# Fitting a minibinder to the loops and helices of an asparaginase

How does a small protein grip a surface where prolines and oily side chains lie among charged groups and stretches of loop backbone? Nonpolar surface benefits from being covered, but a polar group that loses its water needs a new partner.

That is the problem at this site on the probable L-asparaginase (ansA) of Deinococcus radiodurans. All structures and outcomes here are computed rather than measured, with binding predicted from a model's rating of the interface.

Target sequence: MPASLPRLALIHTGGTIASRPSPDGRGLTPQTPPALPGLEGVQVSEHQPFNLPSPHVTPAHMQQLAHLIEQLAGGHDAVVVTHGTDTLEETAFFLHLCLPAGLPVVLTGSMRHAEEVSWDGPGNLLDAAQVALCPQTAGRGPLVVFGGDIFDARTVTKVHTSAVDAFGGYPGPIGRIDRTAAGPQVHYFARPEPRPTFRPVTLERRVEILYAYAGWQGEGYAGALERADGLVIAALGTGNLPPELLPLIAATDKPVVLATRTHAGPILPVYGYAGGGATLVEAGAIPASFLNAHKARLLLLVLLNLGASREDIRRVFTQGVF

Starting 80-residue minibinder: SKVTIELRVDSPEEARKILWEIFFLAYKYGAEVEVYIRNGKVTFTIEVNDPEEAERIAEEIKKLAEELGLKVEVEVREKE

The predicted pose of the binder on its target:
């Protein structure tokens, strides 16, 4: 009996890859999702749970997408998700947290639309499909494929507003796909890592983000803390804040996670002045490790919805159990 | 060959008492963990590639449950 063909689920969610300029000149509007370029010997099913520009995507949409992927798992060998680029990295990270690692899931999008010269949609989509079906991809959890680079969902971020080469992050890609006369070649630079799967039933907890800046005296902190079950602060440098924040952080049992407003690098709580990262951690703040603020928010949101204690949350962030 | 450790706990309330210790234990051994609810009971499924590690994990789970005063069932299975 001949072996069955590989089965790929293609899930469209919107974004520039599915958009065209409107005839009336009012900008890009949603259109028919792009066709997968010729991919011989693969059975493709297509799904569209929503069609949104990525700024409209919420954690509830991300959970809806996770549930759909789990429903498709029994009938498919891999999943590709098309997504708008502004929040793609957040959806990728949410799926990383909430899906088991076994089924390959690859997210992609485009920086250009179909009417632009050298638009990147078809290449990104074909690369994503071929990475998703590659045997070495199994067990790595959700990945982002963009411009031939393969990114880990924990570290990938959009680093440019308009360049075709818009995705990067610290420490960088974990692999590449290149085309050869013998077909596509996928290379990984890192081994898959085991990690827990988190399965919150609801996402009703609230996490707010505050942004530190020169001269910030804690404006908005009290109100945010009152409304939220936990906070993320995009802090300065390695995790430092103005001195006014130290007693405020010391006064709450709610989790306060320190990420950095710096482009790259982990929280390193080494400064001992009032509001220095060492003093904030001593007062109970939780270093976000290498997660940026919006990914730290998603992790904190998931953990709070699982009923994690402040100490459990600290262990997850500081031991990198994600 | 993969080895599966199943930990079954009588209720979600009791499972919350051990949940994070199971996640941290699995991380220590580089193991995958899944949690699901079936018939009101909670099952943790932990996968490893080494039967000796599976036995050590199972022993540590039993010890954790005893320390927490939980009644649990722990089973170790090899994949076919």
């Amino acid at each position: 009996m001949p072996a069955s063909l590989p089965r790929l689920a293609l899930i469209h969610t919107g974004g520039t890859i599915a958009s065209r300029p409107s005839p009336d000149g009012r900008g890009l509007t949603p259109q028919t999702p792009p066709a997968l370029p010729g991919l011989e010997g693969v059975q493709v099913s297509e799904h569209q749970p929503f069609n949104l520009p990525s700024p409209h995507v919420t954690p509830a949409h991300m959970q809806q997408l996770a549930h759909l992927i789990e429903q498709l798992a029994g009938g498919h060998d891999a999943v590709v998700v098309t997504h708008g680029t502004d929040t793609l990295e957040e959806t990728a990270f949410f799926l990383h947290l909430c899906l088991p690692a076994g089924l390959p899931v690859v997210l992609t999008g485009s920086m250009r639309h179909a009417e632009e010269v050298s638009w990147d949609g078809p290449g990104n989509l074909l690369d994503a499909a071929q990475v998703a079906l590659c045997p070495q991809t199994a067990g790595r959890g959700p990945l982002v494929v963009f411009g031939g680079d393969i990114f880990d969902a924990r570290t990938v971020t959009k680093v440019h507003t308009s360049a075709v080469d818009a995705f990067g992050g610290y420490p960088g890609p974990i692999g590449r796909i290149d085309r050869t006369a013998a077909g596509p070649q996928v290379h990984y630079f890192a081994r898959p890592e085991p990690r827990p799967t988190f399965r919150p039933v609801t996402l009703e907890r609230r996490v707010e983000i505050l942004y530190a800046y020169a001269g910030w005296q804690g404006e908005g902190y009290a109100g945010a803390l009152e409304r939220a079950d936990g906070l993320v602060i995009a802090a300065l440098g390695t995790g430092n804040l103005p001195p006014e924040l130290l007693p405020l952080i010391a006064a709450t049992d709610k989790p306060v996670v320190l990420a950095t407003r710096t482009h790259a690098g982990p929280i390193l709580p080494v400064y001992g002045y009032a509001g220095g990262g060492a003093t904030l951690v001593e007062a109970g703040a939780i270093p976000a490790s290498f997660l940026n603020a919006h990914k730290a928010r998603l992790l904190l949101l998931v953990l709070l919805n699982l009923g994690a204690s402040r100490e459990d949350i600290r262990r997850v962030f500081t031991q990198g159990v994600f | 060959s993969k080895v599966t450790i199943e930990l079954r706990v009588d209720s979600p309330e009791e499972a919350r008492k051990i949940l994070w210790e199971i996640f941290f234990l699995a991380y220590k051994y580089g193991a995958e963990v899944e949690v699901y609810i079936r018939n009101g009971k909670v099952t943790f499924t932990i996968e490893v590639n080494d039967p000796e590690e599976a036995e050590r994990i199972a022993e540590e789970i039993k010890k954790l449950a005893e320390e927490l005063g939980l009644k649990v069932e722990v089973e170790v299975r090899e994949k076919e």

Each step edits the baseline, meaning the best binder so far. The model cannot place the starting design on the target with confidence.

## The first helix and second strand

What does W20Y/F23V/F24W/E34Y do? It is predicted to be neutral. It reshuffles bulk on the first helix and replaces an acid on the second strand with a ring, but the new contacts are unknown. The baseline stays.

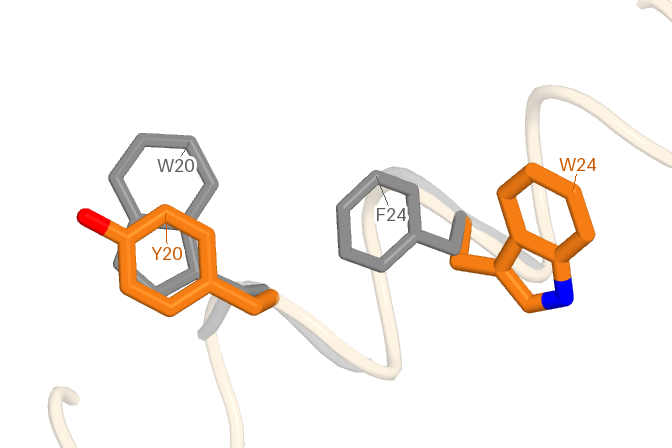
W20Y and F24W, with the old binder laid onto the new pose, old side chains gray and new ones orange; target residues, blue in close-ups, are too distant to draw here. In every panel, a dashed line is a polar contact in that particular model; the text goes by what most predictions agree on, which may be fewer bonds.

How about L19F/F23I/V35I? Computed binding is just as poor, and the edits are dropped. They move a ring one turn along the helix and enlarge a strand side chain, without yielding a reliable placement.

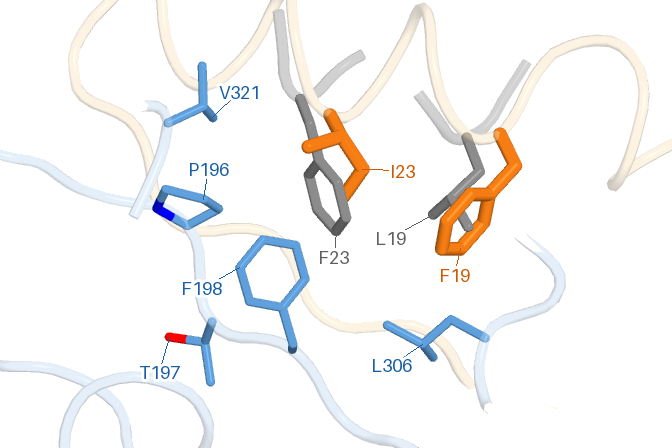
F23I and L19F with target P196, T197, F198, L306 and V321.

Does W20I/E21F/E32L change the picture? It is expected to leave affinity unchanged. Two acids become hydrophobic and the helix loses a tryptophan, yet the binder's position remains uncertain, so the starting design stands.

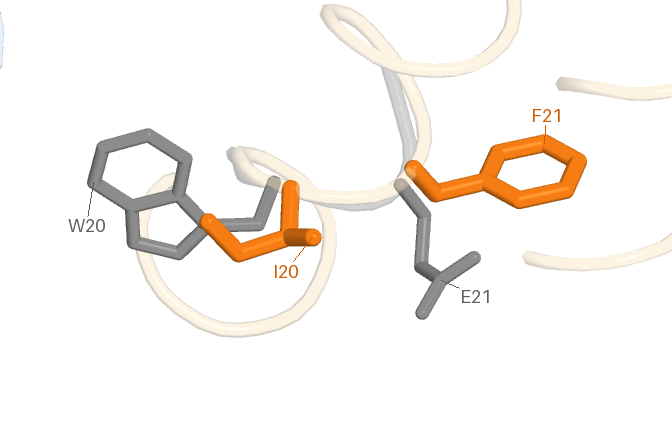
W20I and E21F, with the old binder laid onto the new pose and no target residue near enough to draw.

What follows from F23I/K28R/E32Y/V35F/T45R? The set is predicted to be neutral, although it is carried forward as the new baseline. Aromatic bulk shifts from the helix to the second strand, and arginines appear on the helix and third strand. There are still no trustworthy contacts to interpret.

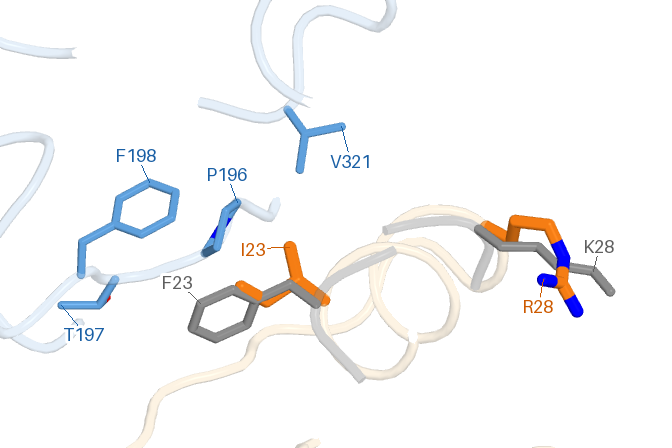
F23I and K28R with target P196, T197, F198 and V321.

Where does F24H/A31Y/V33M/F35W lead? It ties with the baseline by the score and is set aside. A more polar helix ring, with larger side chains in the following loop and strand, leaves the docking unresolved.

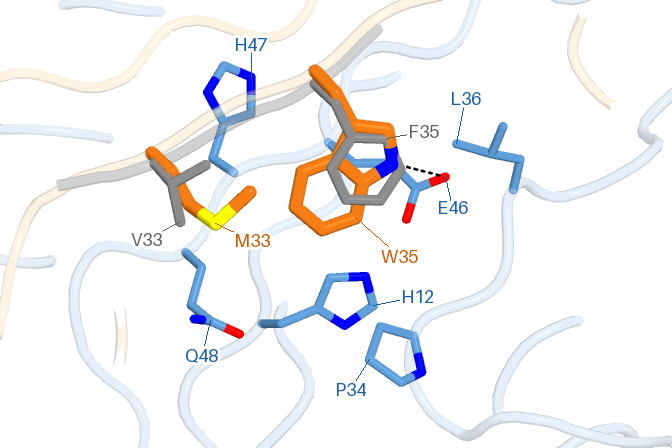
F35W and V33M, with the old binder laid onto the new pose, beside target H12, P34, L36, E46, H47 and Q48.

And E21W/F24H/Y27I, all on the first helix? Computed binding again stays poor, and the baseline holds. Trading an acid for tryptophan and two rings for histidine and isoleucine produces no dependable interface.

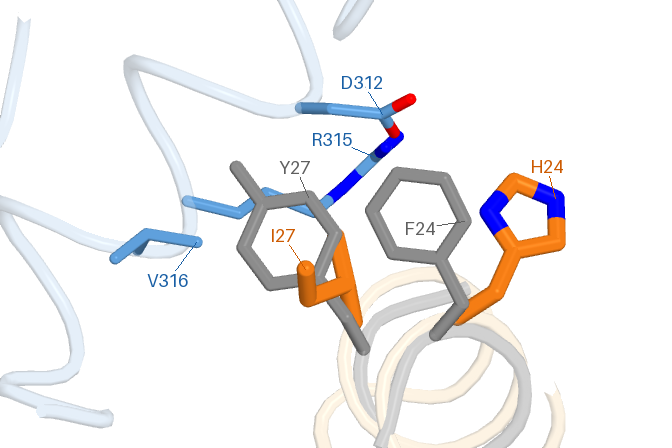
Y27I and F24H, with the old binder laid onto the new pose, beside target D312, R315 and V316.

## The sheet and the adjoining loop

What is the effect of E6T/R28K/Y32E/R45W/E47R? It is predicted to boost binding greatly and becomes the baseline. The model can now place the binder, with its second strand alongside a target loop: binder V33 makes a backbone-to-backbone hydrogen bond with target T197, and binder E34 forms a salt bridge with target R199.

Among the edited residues, only E32 has a steady contact, resting against target P194. Both E32 and K28 were present in the starting design, so they are insufficient by themselves. T6, W45 and R47 may help indirectly through the sheet, but the contacts do not explain the size of the gain.

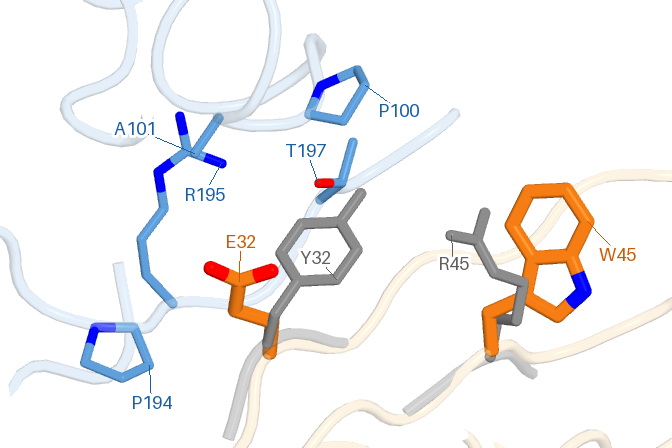
Y32E and R45W with target P100, A101, P194, R195 and T197.

How does K28R/E32I fare? Computed binding goes down sharply, and the pair is discarded. Binder K28 has no steady target contact, while E32 lies against target P194; after the edits, the placement is uncertain. Glutamate may suit this spot because its carbons can meet proline while its charge stays in water, though neither edit is tested alone.

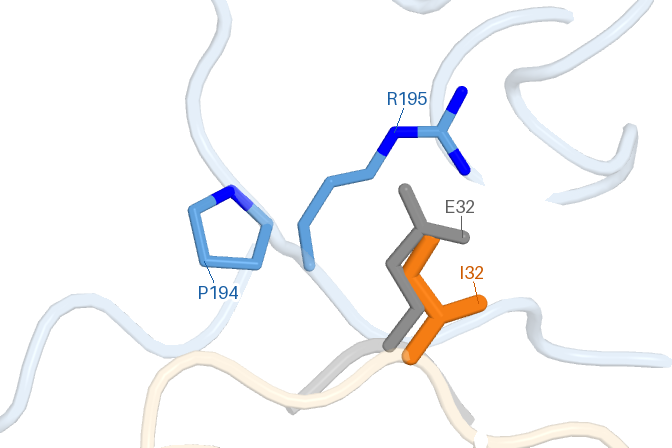
E32I with target P194 and R195.

What about E21W/G30A/A31W/V33Y? It is expected to reduce affinity substantially and is not kept. In the baseline, binder E21 pairs with target R315, despite sitting near the like charge of target D312. Binder loop residues G30 and A31 graze target P194, and binder V33 sits against target P196. The variant has no reliable docking, perhaps because it removes a salt bridge and crowds the close approach that backbone hydrogen bonding needs.

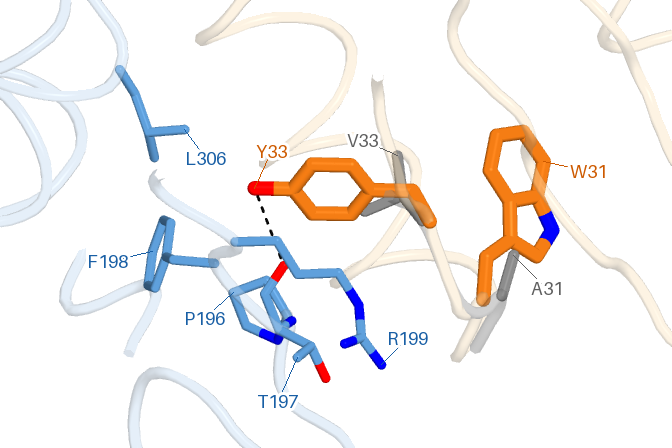
V33Y and A31W, with the old binder laid onto the new pose, beside target P196, T197, F198, R199 and L306.

What happens with G30Y/E34H/Y36W? The result is far inferior by the score, so the baseline remains. Target R199 has a salt bridge to binder E34 and a glancing contact with binder Y36 beforehand, and no contacts can be trusted afterward. Mostly neutral histidine is probably a poor substitute for the acid, and replacing the loop glycine could also strain the binder.

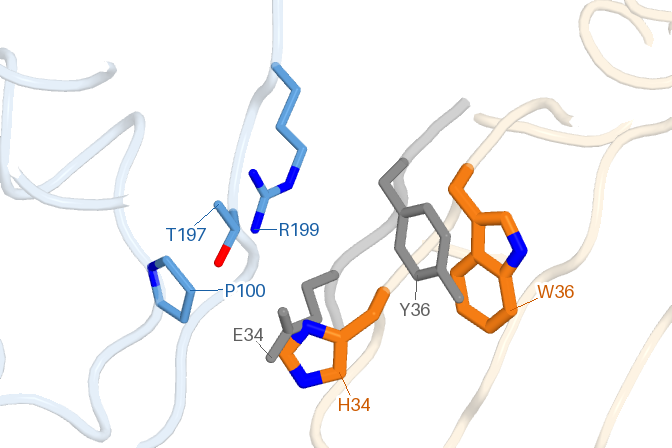
E34H and Y36W with target P100, T197 and R199.

## Nonpolar side chains of the helix and strand

Does L19A/I37L matter? It is predicted to be strongly deleterious and is dropped. On the helix, binder L19 only brushes target L306, as the strand's I37 does target V201, yet the variant cannot be placed confidently. Such light contacts hardly explain the loss; disturbed packing within the binder is one possibility.

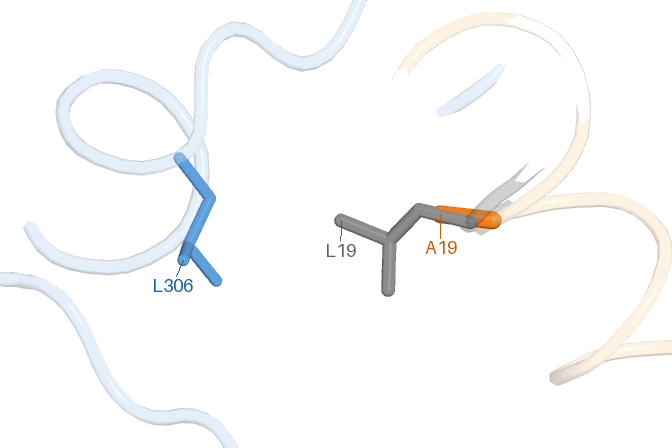
L19A with target L306.

What comes of L7F/Y27W/F35W/R38T? It is expected to enhance affinity slightly, and all four edits join the baseline. On the helix, binder Y27 hydrogen-bonds to the backbone of target Q319 and leans on target V321. W27 gives up that bond but spreads across target P196, G320 and V321. On the strand, binder W35 keeps the backbone hydrogen bond and packing that F35 has with target R199, and also reaches target L306.

The larger rings plausibly cover more nonpolar surface, but no edit can take sole credit. Binder positions 7 and 38 have no steady target contact before or after. Elsewhere, the close approach of binder E21 to the similarly charged target D312 disappears.

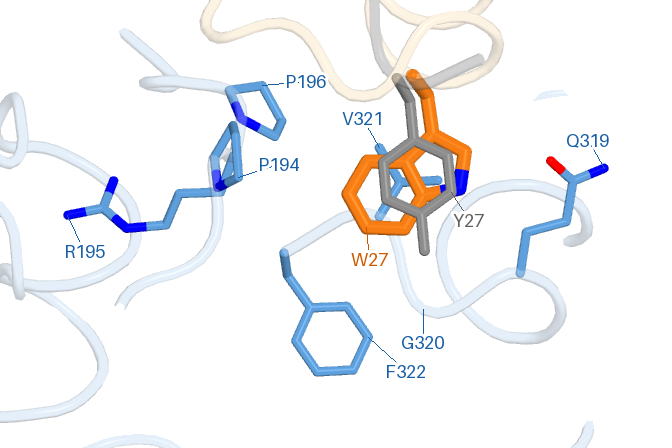
Y27W with target P194, R195, P196, Q319, G320, V321 and F322.

How does W35F/T38R/N49W compare? It is predicted to diminish binding greatly, and the baseline is retained. Only binder W35 has steady target contacts beforehand, and the variant's placement is unclear. The smaller ring may lose target L306, but F35 and R38 both belong to the previous, only slightly inferior baseline. That points to the new loop tryptophan or to the combination of residues.

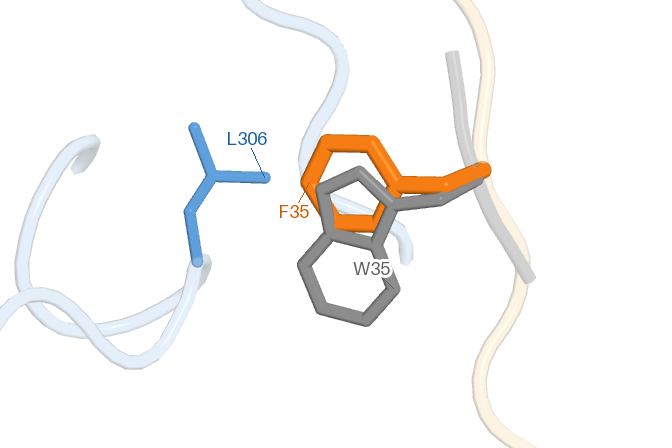
W35F, with the old binder laid onto the new pose, beside target L306.

What does W20K do alone? Computed binding goes down steeply, and tryptophan stays. Binder W20 nestles against target F198, L303, L306, A308 and D312, whereas the lysine variant has no dependable position. Lysine could in principle pair with the aspartate, but this patch is mostly nonpolar and probably needs a broad ring more than a charge.

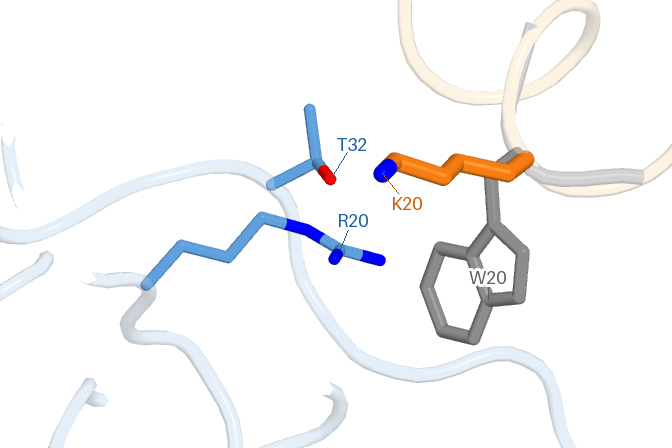
Binder W20K, with the old binder laid onto the new pose, beside target R20 and T32.

## The interface as a whole

The best design overall comes from the L7F/Y27W/F35W/R38T step and carries E6T/L7F/F23I/Y27W/V35W/R38T/T45W/E47R relative to the start. It is far superior to the start by the score, though its predicted interface is still weak.

Final sequence: SKVTITFRVDSPEEARKILWEIIFLAWKYGAEVEWYITNGKVTFWIRVNDPEEAERIAEEIKKLAEELGLKVEVEVREKE

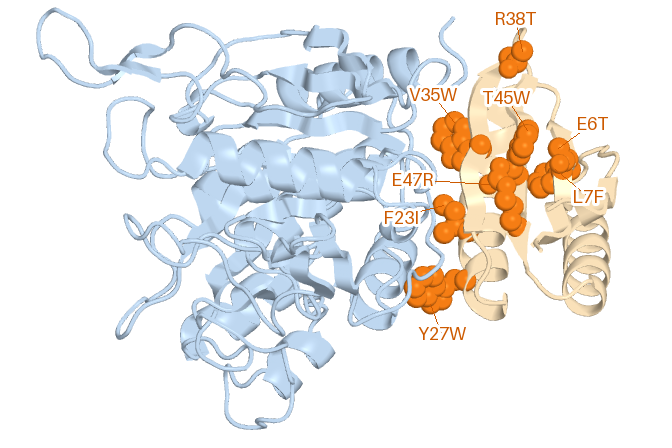
The final complex, with the target pale blue, the binder pale orange and side chains that differ from the start as orange spheres.

The predictions favor a hydrophobic face on the binder's first helix. W20, the only residue tested alone, covers the patch around target F198, L303 and L306. Binder I23 and W27 meet target P196, with W27 extending to target G320 and V321, while binder F24 lies against target D312, R315, V316 and V321.

Along the second strand, they favor alternating acidic and nonpolar side chains: E32 beside target P194, compact V33 hydrogen-bonded through its backbone to target T197, E34 paired with target R199, and an aromatic at 35, with tryptophan reaching target L306.

They disfavor lysine at binder position 20. With less certainty, since these edits come in groups, they also argue against replacing the strand's acids, crowding binder positions 30 to 33, or trimming a residue such as L19 simply because its target contact is light.